# Shaping a minibinder for a Flavobacteriaceae receptor L-domain protein

A tryptophan stands out on the target's strands, amid aromatic and charged side chains. The target is a receptor L-domain domain-containing protein from Flavobacteriaceae, possibly just one domain of it, and the binder has 70 residues and two helices. All structures and outcomes here are computed, not measured.

Target sequence: MKIKNLCALFLCLTLFNCATDDTNSEVAENIFNGDIILNSQADVDALSKFKYTKITGYLRIQTLSNLTYIHNLSALSDLTEIGGDLILENNSGLKSMESFSKLKHIGGSLILFDNGIKNLNGFLNLKSIGANLTITHNGLQNMDGLENLNSIGGQFYINQNQIGSLEMFRNVTTTLKDYIWLEMDQLESLAGLPKIGSTTASIRIAQTKIENLEAFSNLQHIEGSLELINNDHLTSLDGFDNIKSIQEKLSIRGNDVLKDLDQIHNLNILKGDLDIFGNIGLGNIDGLSKLMSIGGYADISYNDILTNLDGLVNVKTTGGRLKVESNAILSDFCGLNTLIANGGTLLDIKLNSYNPTKQNFNDGDCSK

Starting binder: MTRKERKELMKILDSVEWKIAYYARMLAIYDDDDDDDDDEDDKERKEEIKEILEELKEEYDDLEDEISRA

Computed backbone of the complex, before any changes:
């Protein structure tokens, strides 16, 4: 409340000395030079007389009090450009974004977090987002309004349950090369997802109804983590066929109908943890067979029909403990022979069908 | 714990994890490389986010421990 709102009062003095073209056919430019933070409806209303067309810095709109919640952005209805970020956070009373109907460019990120908005139709004229797109936990009934968006410069971060389509992004021509985070419990297809580069940062796909990953077919290198969490319709990793390296964690958790990891058969570098947890339909991990090492901890637990660890036959070292626990019918541990022979990995094997000790491995009893 | 109960806890853990990722990203917006914290309100917001992150990380650890206990 006490910050940067005063910057708006000085903009008029700096603009009085600027030469502007005064033509009948042009929209007058009223430029605020700096950042704007609006924490109440009163803060928003104080801007109405300035009719700003451009903000050079960021615009943050965040309701801080239930007594003065932000619900009407008409004071901002002349904006055509924001030079920095547009951040809308915690505005449960804001139902509509139509005040942004003239907005064409956001130089930074668009961040929509925990707002009461029902759609994105206020962004029908939005052409570009210079950095990140974040759409998380809004009151959205659909994501209509982004169909004219052509570029996204950074991260692609969508956590919106009840929304089942990405088709509003089909006109984005820029390639996604940073964090990709999708948590959408009605999403059945990645159709409309912008083109994926050969290198990205972390990828997380959680609680979707997607059946494959074909949108990722160009991906070769993940400079962060790869996480596939609770995707109840994901039967295969089809689309990950060209992944060669993951610089942080590989986590495959709770994908009930995933049968194997065959498509990641080109993965040969894993610099972080391996987490294969609770995949009740997973019969083997053979897709991991090119891995020579696991850079961190490994956890292979609660995979009800996993019968062997043959995917680990070429793993010589781990950076931490190897835990193999509660895999109800796992009895063939011979995939660990190379790891055991090399030494230096602490094993925690328990509650499987067979639970070999280090001595059992030394005696050649790696399976039953 | 049953398989069904474990899967429900994993969904809760996932919810906590996305909040951690969100607030970590928000903190990075305030921590540019040239930032000497010129603004008291930005410094206050940064500390608020750090407190939220600490609480979420504690919740994450508690859930992960519960999920990992047989």
């Amino acid at each position: 409340m006490k910050i940067k709102n005063l910057c708006a009062l000085f903009l008029c003095l700096t603009l009085f000395n600027c030469a502007t073209d005064d033509t009948n056919s042009e929209v007058a430019e009223n430029i605020f030079n700096g950042d704007i933070i609006l924490n109440s409806q009163a803060d928003v209303d104080a801007l109405s007389k300035f009719k700003y067309t451009k903000i050079t810095g960021y615009l943050r709109i965040q309701t801080l009090s239930n007594l003065t919640y932000i619900h009407n952005l008409s004071a901002l209805s002349d904006l055509t450009e924001i030079g920095g970020d547009l951040i809308l956070e915690n505005n449960s009373g804001l139902k509509s974004m139509e005040s942004f109907s003239k907005l064409k460019h956001i130089g930074g990120s668009l961040i929509l977090f925990d707002n009461g908005i029902k759609n994105l139709n206020g962004f029908l004229n939005l052409k570009s987002i210079g950095a990140n797109l974040t759409i998380t936990h809004n009151g959205l009934q659909n994501m209509d309004g982004l169909e004219n968006l052509n570029s996204i410069g950074g991260q692609f971060y969508i956590n919106q349950n009840q929304i089942g389509s990405l088709e509003m992004f089909r006109n984005v021509t820029t390639t996604l090369k940073d964090y990709i985070w999708l948590e959408m419990d009605q999403l059945e297809s990645l159709a409309g997802l912008p083109k994926i580069g050969s290198t990205t940062a972390s990828i997380r796909i959680a609680q979707t109804k997607i059946e494959n990953l074909e949108a990722f077919s160009n991906l070769q290198h993940i400079e962060g983590s790869l996480e596939l969490i609770n995707n109840d319709h994901l039967t295969s990793l089809d689309g990950f066929d060209n992944i060669k390296s993951i610089q942080e964690k590989l986590s495959i958790r709770g994908n009930d109908v995933l049968k194997d990891l065959d498509q990641i058969h080109n993965l040969n570098i894993l610099k972080g943890d391996l987490d294969i947890f609770g995949n009740i339909g997973l019969g083997n991990i053979d897709g991991l067979s090119k891995l020579m090492s696991i850079g961190g901890y490994a956890d292979i637990s609660y995979n009800d029909i996993l019968t062997n660890l043959d995917g680990l036959v070429n793993v010589k070292t781990t950076g931490g403990r190897l835990k193999v626990e509660s895999n109800a019918i796992l009895s063939d541990f011979c995939g660990l022979n190379t790891l055991i022979a090399n030494g230096g990995t602490l094993l925690d094997i328990k509650l499987n069908s067979y639970n070999p000790t280090k001595q059992n491995f030394n005696d050649g009893d790696c399976s039953k | 714990m049953t398989r069904k109960e474990r899967k429900e806890l994993m969904k809760i853990l996932d919810s906590v994890e996305w909040k951690i990722a969100y607030y970590a990203r928000m903190l990075a917006i305030y921590d540019d490389d040239d930032d000497d914290d010129d603004d008291e309100d930005d410094k206050e917001r940064k500390e608020e986010i750090k407190e939220i992150l600490e609480e979420l990380k504690e919740e994450y650890d508690d859930l992960e421990d519960e999920i990992s206990r047989a």

Substitutions are made in the working design, the best binder so far.

## W18Y

Does W18Y make a better binder? No, predicted binding is worse, so the working design stands.

In helix 1, binder Trp18 rests against the target's Phe113, Thr136, His137, Asn159 and Trp181. With tyrosine, the binder cannot be placed reliably. The smaller ring probably covers too little of this broad patch.

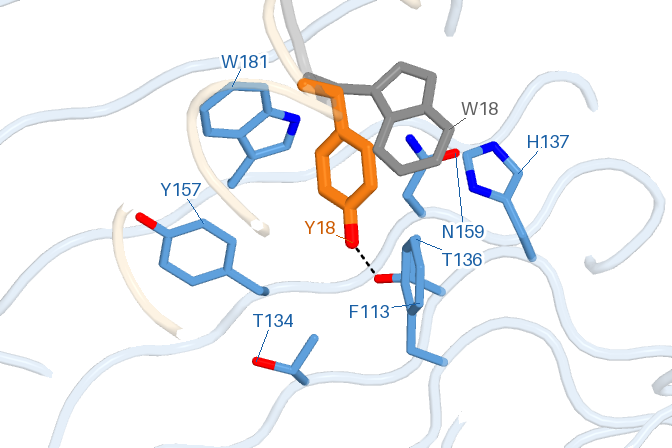
W18Y, with the old side chain gray, the new one orange, and target residues including Phe113 and Trp181 blue. These views use one predicted model apiece and draw its polar contacts as dashes; the text follows the consensus of the predictions, so the two can differ.

## D33H

Is D33H bad news for binding? No, predicted binding is far better, and this becomes the working design.

Binder Asp33, in helix 1, has no lasting partner. Histidine lies against target Tyr58, Arg60 and Asp85, hydrogen-bonding to Asp85 and, through the backbone, to Tyr58. A polar ring plausibly fits where Asp85 would repel a carboxylate. Binder Met26 also gains contact with target Ile87 and Ile111.

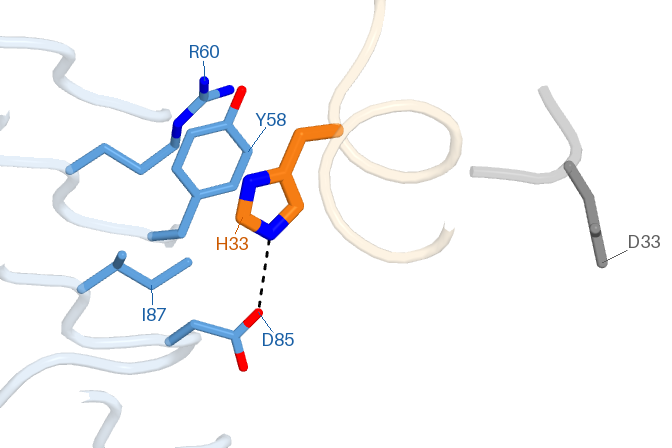
D33H near target Tyr58, Arg60 and Asp85, with the old binder laid onto the new pose.

## S68A

Does S68A make the complex less stable? Yes, predicted stability falls, so serine stays.

Either residue at this helix 2 position only grazes target Tyr302 and Glu325, which explains little. The cost may be indirect, since binder Arg69 loses its backbone hydrogen bond to Tyr302.

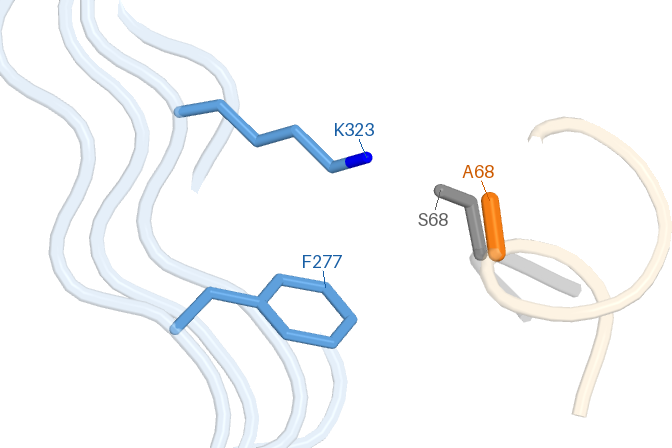
S68A near target Phe277 and Lys323.

## K7Q, I29K and H33L

Which binds more tightly, the K7Q/I29K/H33L variant or the working design? Predictions strongly favor the working design, which stays.

Along helix 1, binder Lys7 forms salt bridges with target Asp232 and Asp256, Ile29 skims the surface, and His33 engages target Tyr58 and Asp85. The variant has no dependable placement. Losing the lysine and histidine contacts could explain this, but the effects are inseparable.

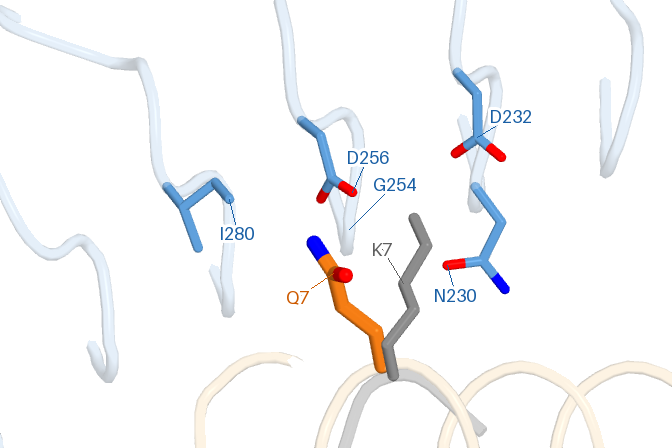
K7Q near target Asp232 and Asp256, with the variant laid onto the earlier pose.

## M10W, Y30Q and D41Y

Do M10W, Y30Q and D41Y strengthen, weaken or preserve binding? They greatly weaken predicted binding and are dropped.

Binder Met10 lies against target Arg253 and Phe277, binder Tyr30 against target Arg60, and binder Asp41 pairs with target Lys2. No convincing complex emerges afterward. Tryptophan may crowd the methionine's space, though any of these substitutions could contribute.

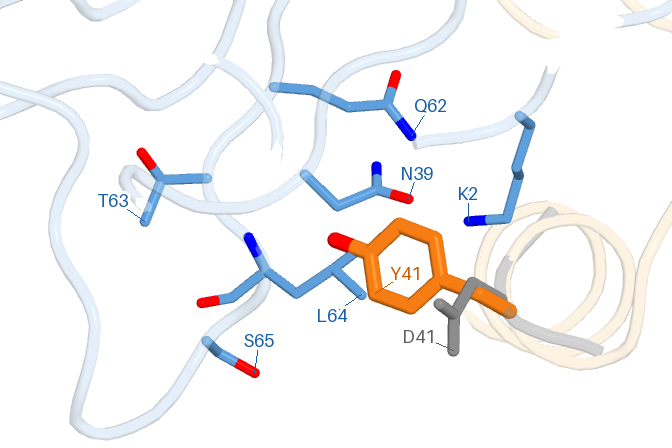
D41Y near target Lys2 and Leu64, with the variant laid onto the earlier pose.

## Y22F

Does Y22F make a better binder? No, predicted binding is about equal, and the working design is unchanged.

In helix 1, phenylalanine keeps tyrosine's contacts with target Phe113 and Thr134 and adds Thr136 and Tyr157. The ring seems to matter more than its hydroxyl.

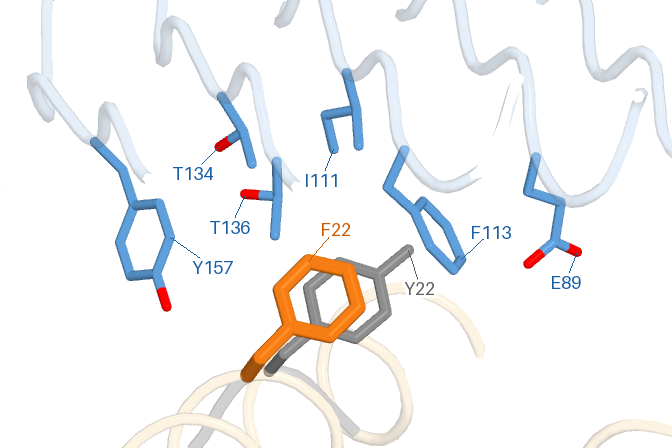
Y22F near target Phe113, Thr134, Thr136 and Tyr157.

## D14W

Is D14W bad news for binding? Yes, predicted binding is far worse, and it is discarded.

In helix 1, binder Asp14 forms a salt bridge with target Arg204 and a hydrogen bond with Gln207. Tryptophan instead reaches target Arg253 and Phe277. Its bulk apparently disturbs its neighbors: binder Met10 loses target Arg253, and binder Lys7 its bridge to target Asp232.

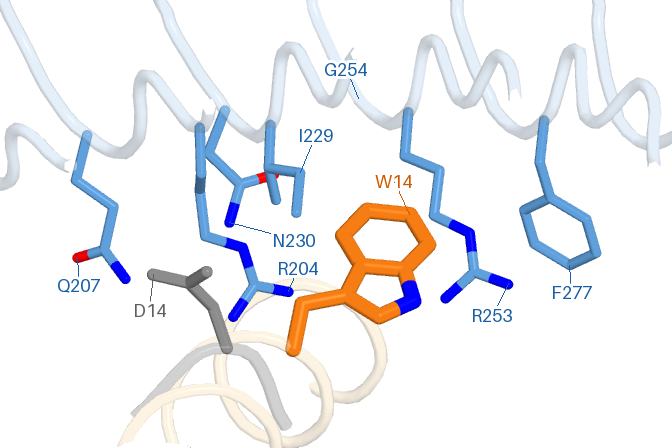
D14W near target Arg204, Arg253 and Phe277.

## D14S, D31L and H33D

Do D14S, D31L and H33D destabilize the complex? Yes, computed stability drops, and none is kept.

All lie in helix 1. Binder Ser14 hydrogen-bonds to target Glu183 and Arg204, while position 31 has no regular partner either way. H33D undoes the earlier gain around target Tyr58 and Asp85, making it the likeliest cause.

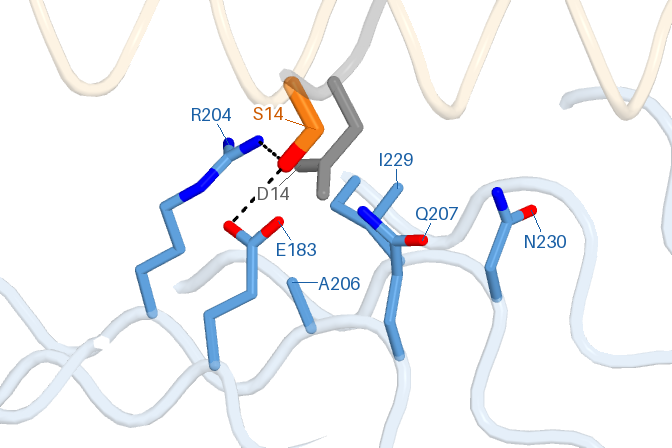
D14S near target Glu183 and Arg204.

## D41G

Which binds more tightly, the D41G variant or the working design? Neither, by prediction, so aspartate stays.

In helix 2, glycine gives up the salt bridge to target Lys2 and only brushes Leu64. That charge pair appears dispensable.

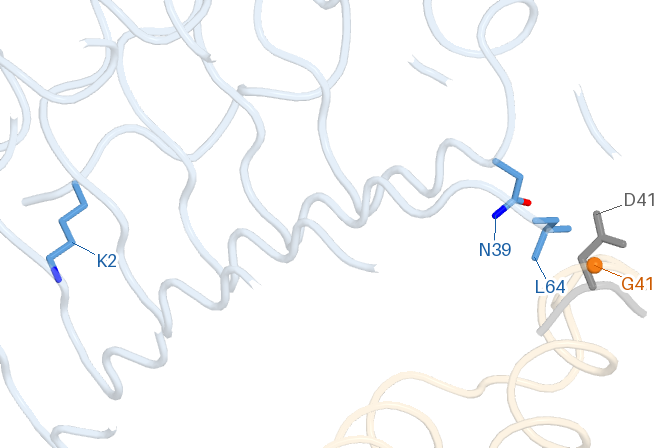
D41G near target Lys2, Asn39 and Leu64.

## R25V

Does R25V strengthen, weaken or preserve binding? It roughly preserves predicted binding and is not adopted.

Binder Arg25, in helix 1, hydrogen-bonds to target Gln155 and leans on Tyr157. Valine scarcely reaches Gln155, suggesting that the long side chain adds little.

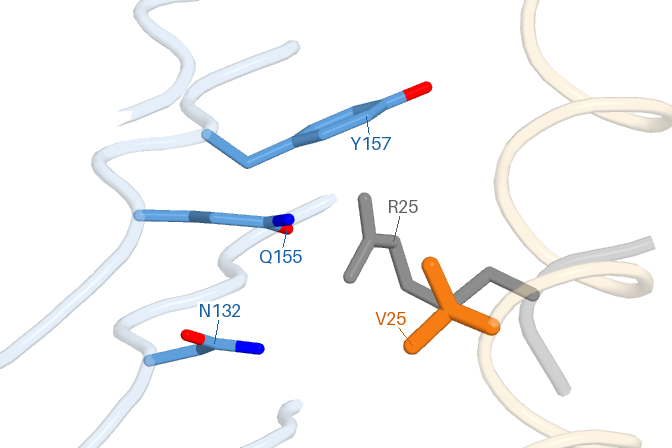
R25V near target Gln155 and Tyr157.

## M26W

Does M26W make a better binder? No, modelled binding is far worse, so methionine remains.

Binder Met26, in helix 1, nestles against target Ile87 and Ile111. Tryptophan leaves the binder's position uncertain. A rigid double ring probably cannot fit where flexible methionine does.

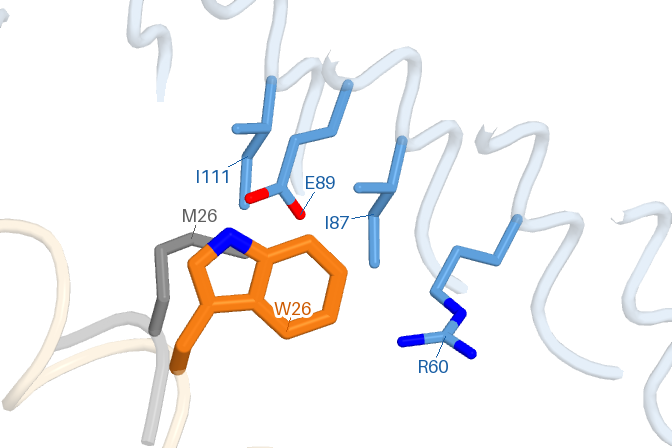
M26W near target Ile87 and Ile111.

## R6K, Y30T and D41K

Are R6K, Y30T and D41K bad news for binding? Yes, predicted binding falls sharply, and all are dropped.

Binder Arg6 rests on target Phe277 and Tyr302, and binder Tyr30 hydrogen-bonds to target Gln62 and Glu89. The variant yields no trustworthy arrangement. Shorter side chains may miss these partners, and binder Lys41 may repel target Lys2, but neither effect is isolated.

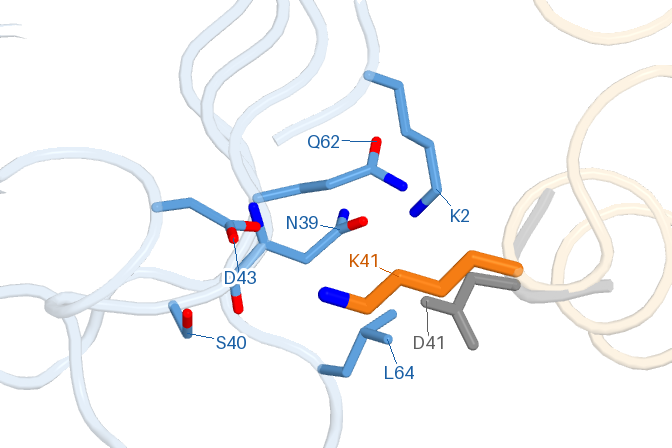
D41K near target Lys2 and Leu64, with the variant laid onto the earlier pose.

## D14S, K19M and Y22F

Do D14S, K19M and Y22F destabilize the complex? No, predicted stability rises, and this becomes the working design.

In helix 1, binder Ser14 trades a salt bridge with target Arg204 for hydrogen bonds to Arg204 and Glu183, possibly relieving repulsion from Glu183. Binder Met19 grazes target His137, where lysine had no steady partner, and binder Phe22 adds contact with target Thr136. Y22F alone was neutral, and the gain belongs to the combination.

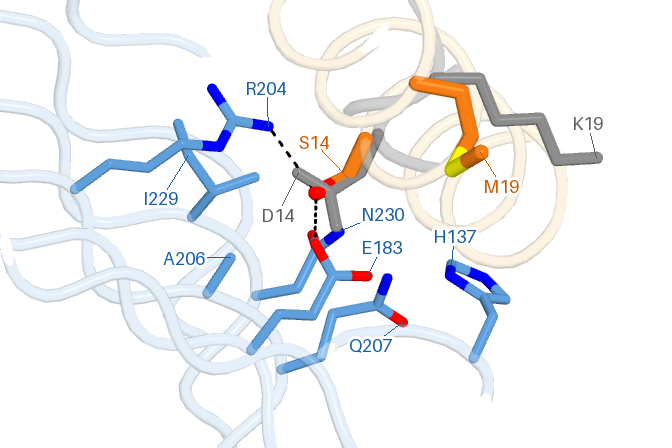
D14S and K19M near target His137, Glu183 and Arg204.

## K11E, Y30R and D42N

Which binds more tightly, the K11E/Y30R/D42N variant or the working design? The working design is predicted to, and it stays.

Binder Glu11 lacks lysine's backbone hydrogen bond to target Gln207. Binder Arg30 gains a salt bridge to target Glu89 but brings positive charge beside Arg60, where tyrosine had rested. In helix 2, D42N exchanges a salt bridge to Arg60 for hydrogen bonds. Poorer charge balance there may contribute.

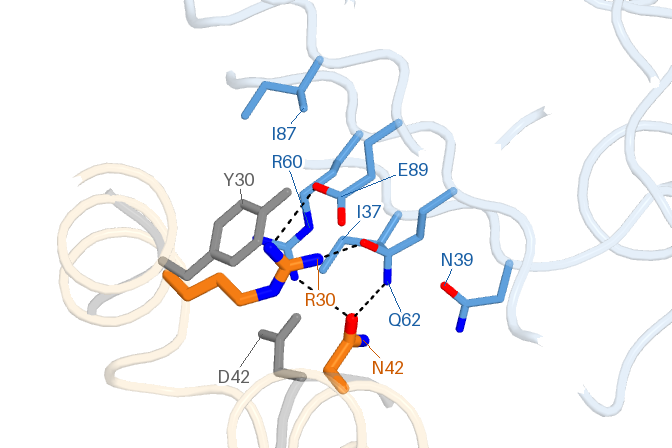
Y30R and D42N near target Arg60, Gln62 and Glu89.

## S14D, R25M and A70P

Do S14D, R25M and A70P strengthen, weaken or preserve binding? They roughly preserve computed binding and are not adopted.

Binder Asp14 regains its bridge to target Arg204 and its like-charge approach to Glu183. R25M loosens contact with target Thr134 and Tyr157, while the binder's terminal Pro70 settles against target Leu351. Unless these effects cancel, serine is not essential at position 14.

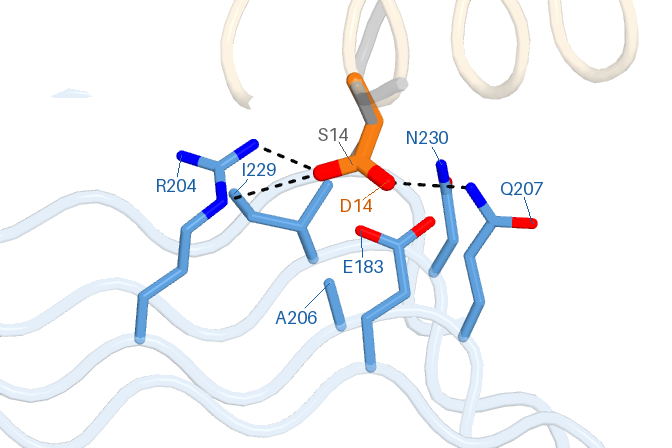
S14D near target Glu183, Arg204 and Gln207.

## R6W, E48L and E64S

Do R6W, E48L and E64S make a better binder? No, predicted binding is worse, and none is kept.

Binder Trp6 still meets target Phe277 but loses arginine's hydrogen bond to Tyr302. In helix 2, E64S removes a salt bridge to target Arg253, while position 48 has no steady partner before or after. Either lost polar contact could matter.

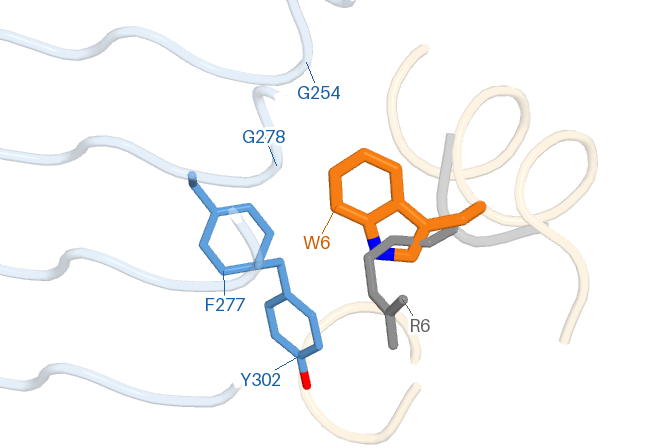
R6W near target Phe277, Gly278 and Tyr302.

## K7L

Is K7L bad news for binding? Yes, predicted binding is far worse, so lysine stays.

Binder Lys7, early in helix 1, pairs with Asp232 and Asp256 in the target's loops and hydrogen-bonds to the backbone of Gly254. Leucine can do neither, and nearby contacts also slip. This acidic site appears to need a positive charge.

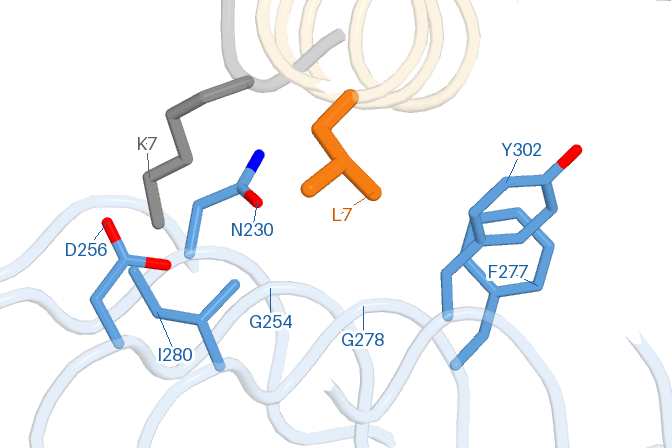
K7L near target Gly254, Asp256 and Phe277.

## The resulting design

The best design carries D14S, K19M, Y22F and D33H, and is predicted to bind far better than the start.

Final binder: MTRKERKELMKILSSVEWMIAFYARMLAIYDDHDDDDDDEDDKERKEEIKEILEELKEEYDDLEDEISRA

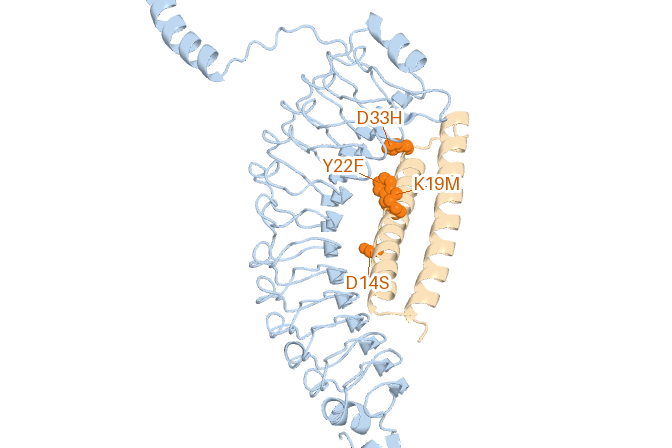
The final complex, with the target pale blue, the binder pale orange and the substituted side chains as orange spheres.

## What this target wants

The predictions favor an interface carried mainly by helix 1. Single substitutions support positively charged Lys7 at the target's acidic loops, broad Trp18 against target Trp181, flexible Met26 on target Ile87 and Ile111, and the polar ring of His33 beside target Tyr58 and Asp85.

Binder position 14 suits a small polar residue, and position 22 either phenylalanine or tyrosine. Grouped substitutions give weaker support for keeping the binder's Arg6, Met10, Tyr30, Asp42 and Glu64. Its Ser68 is favored over alanine for unclear reasons, while positions 25 and 41 tolerate smaller side chains.

The predictions argue against tryptophan at binder positions 14 and 26, a smaller ring at 18, aspartate at 33 and loss of the charge at 7.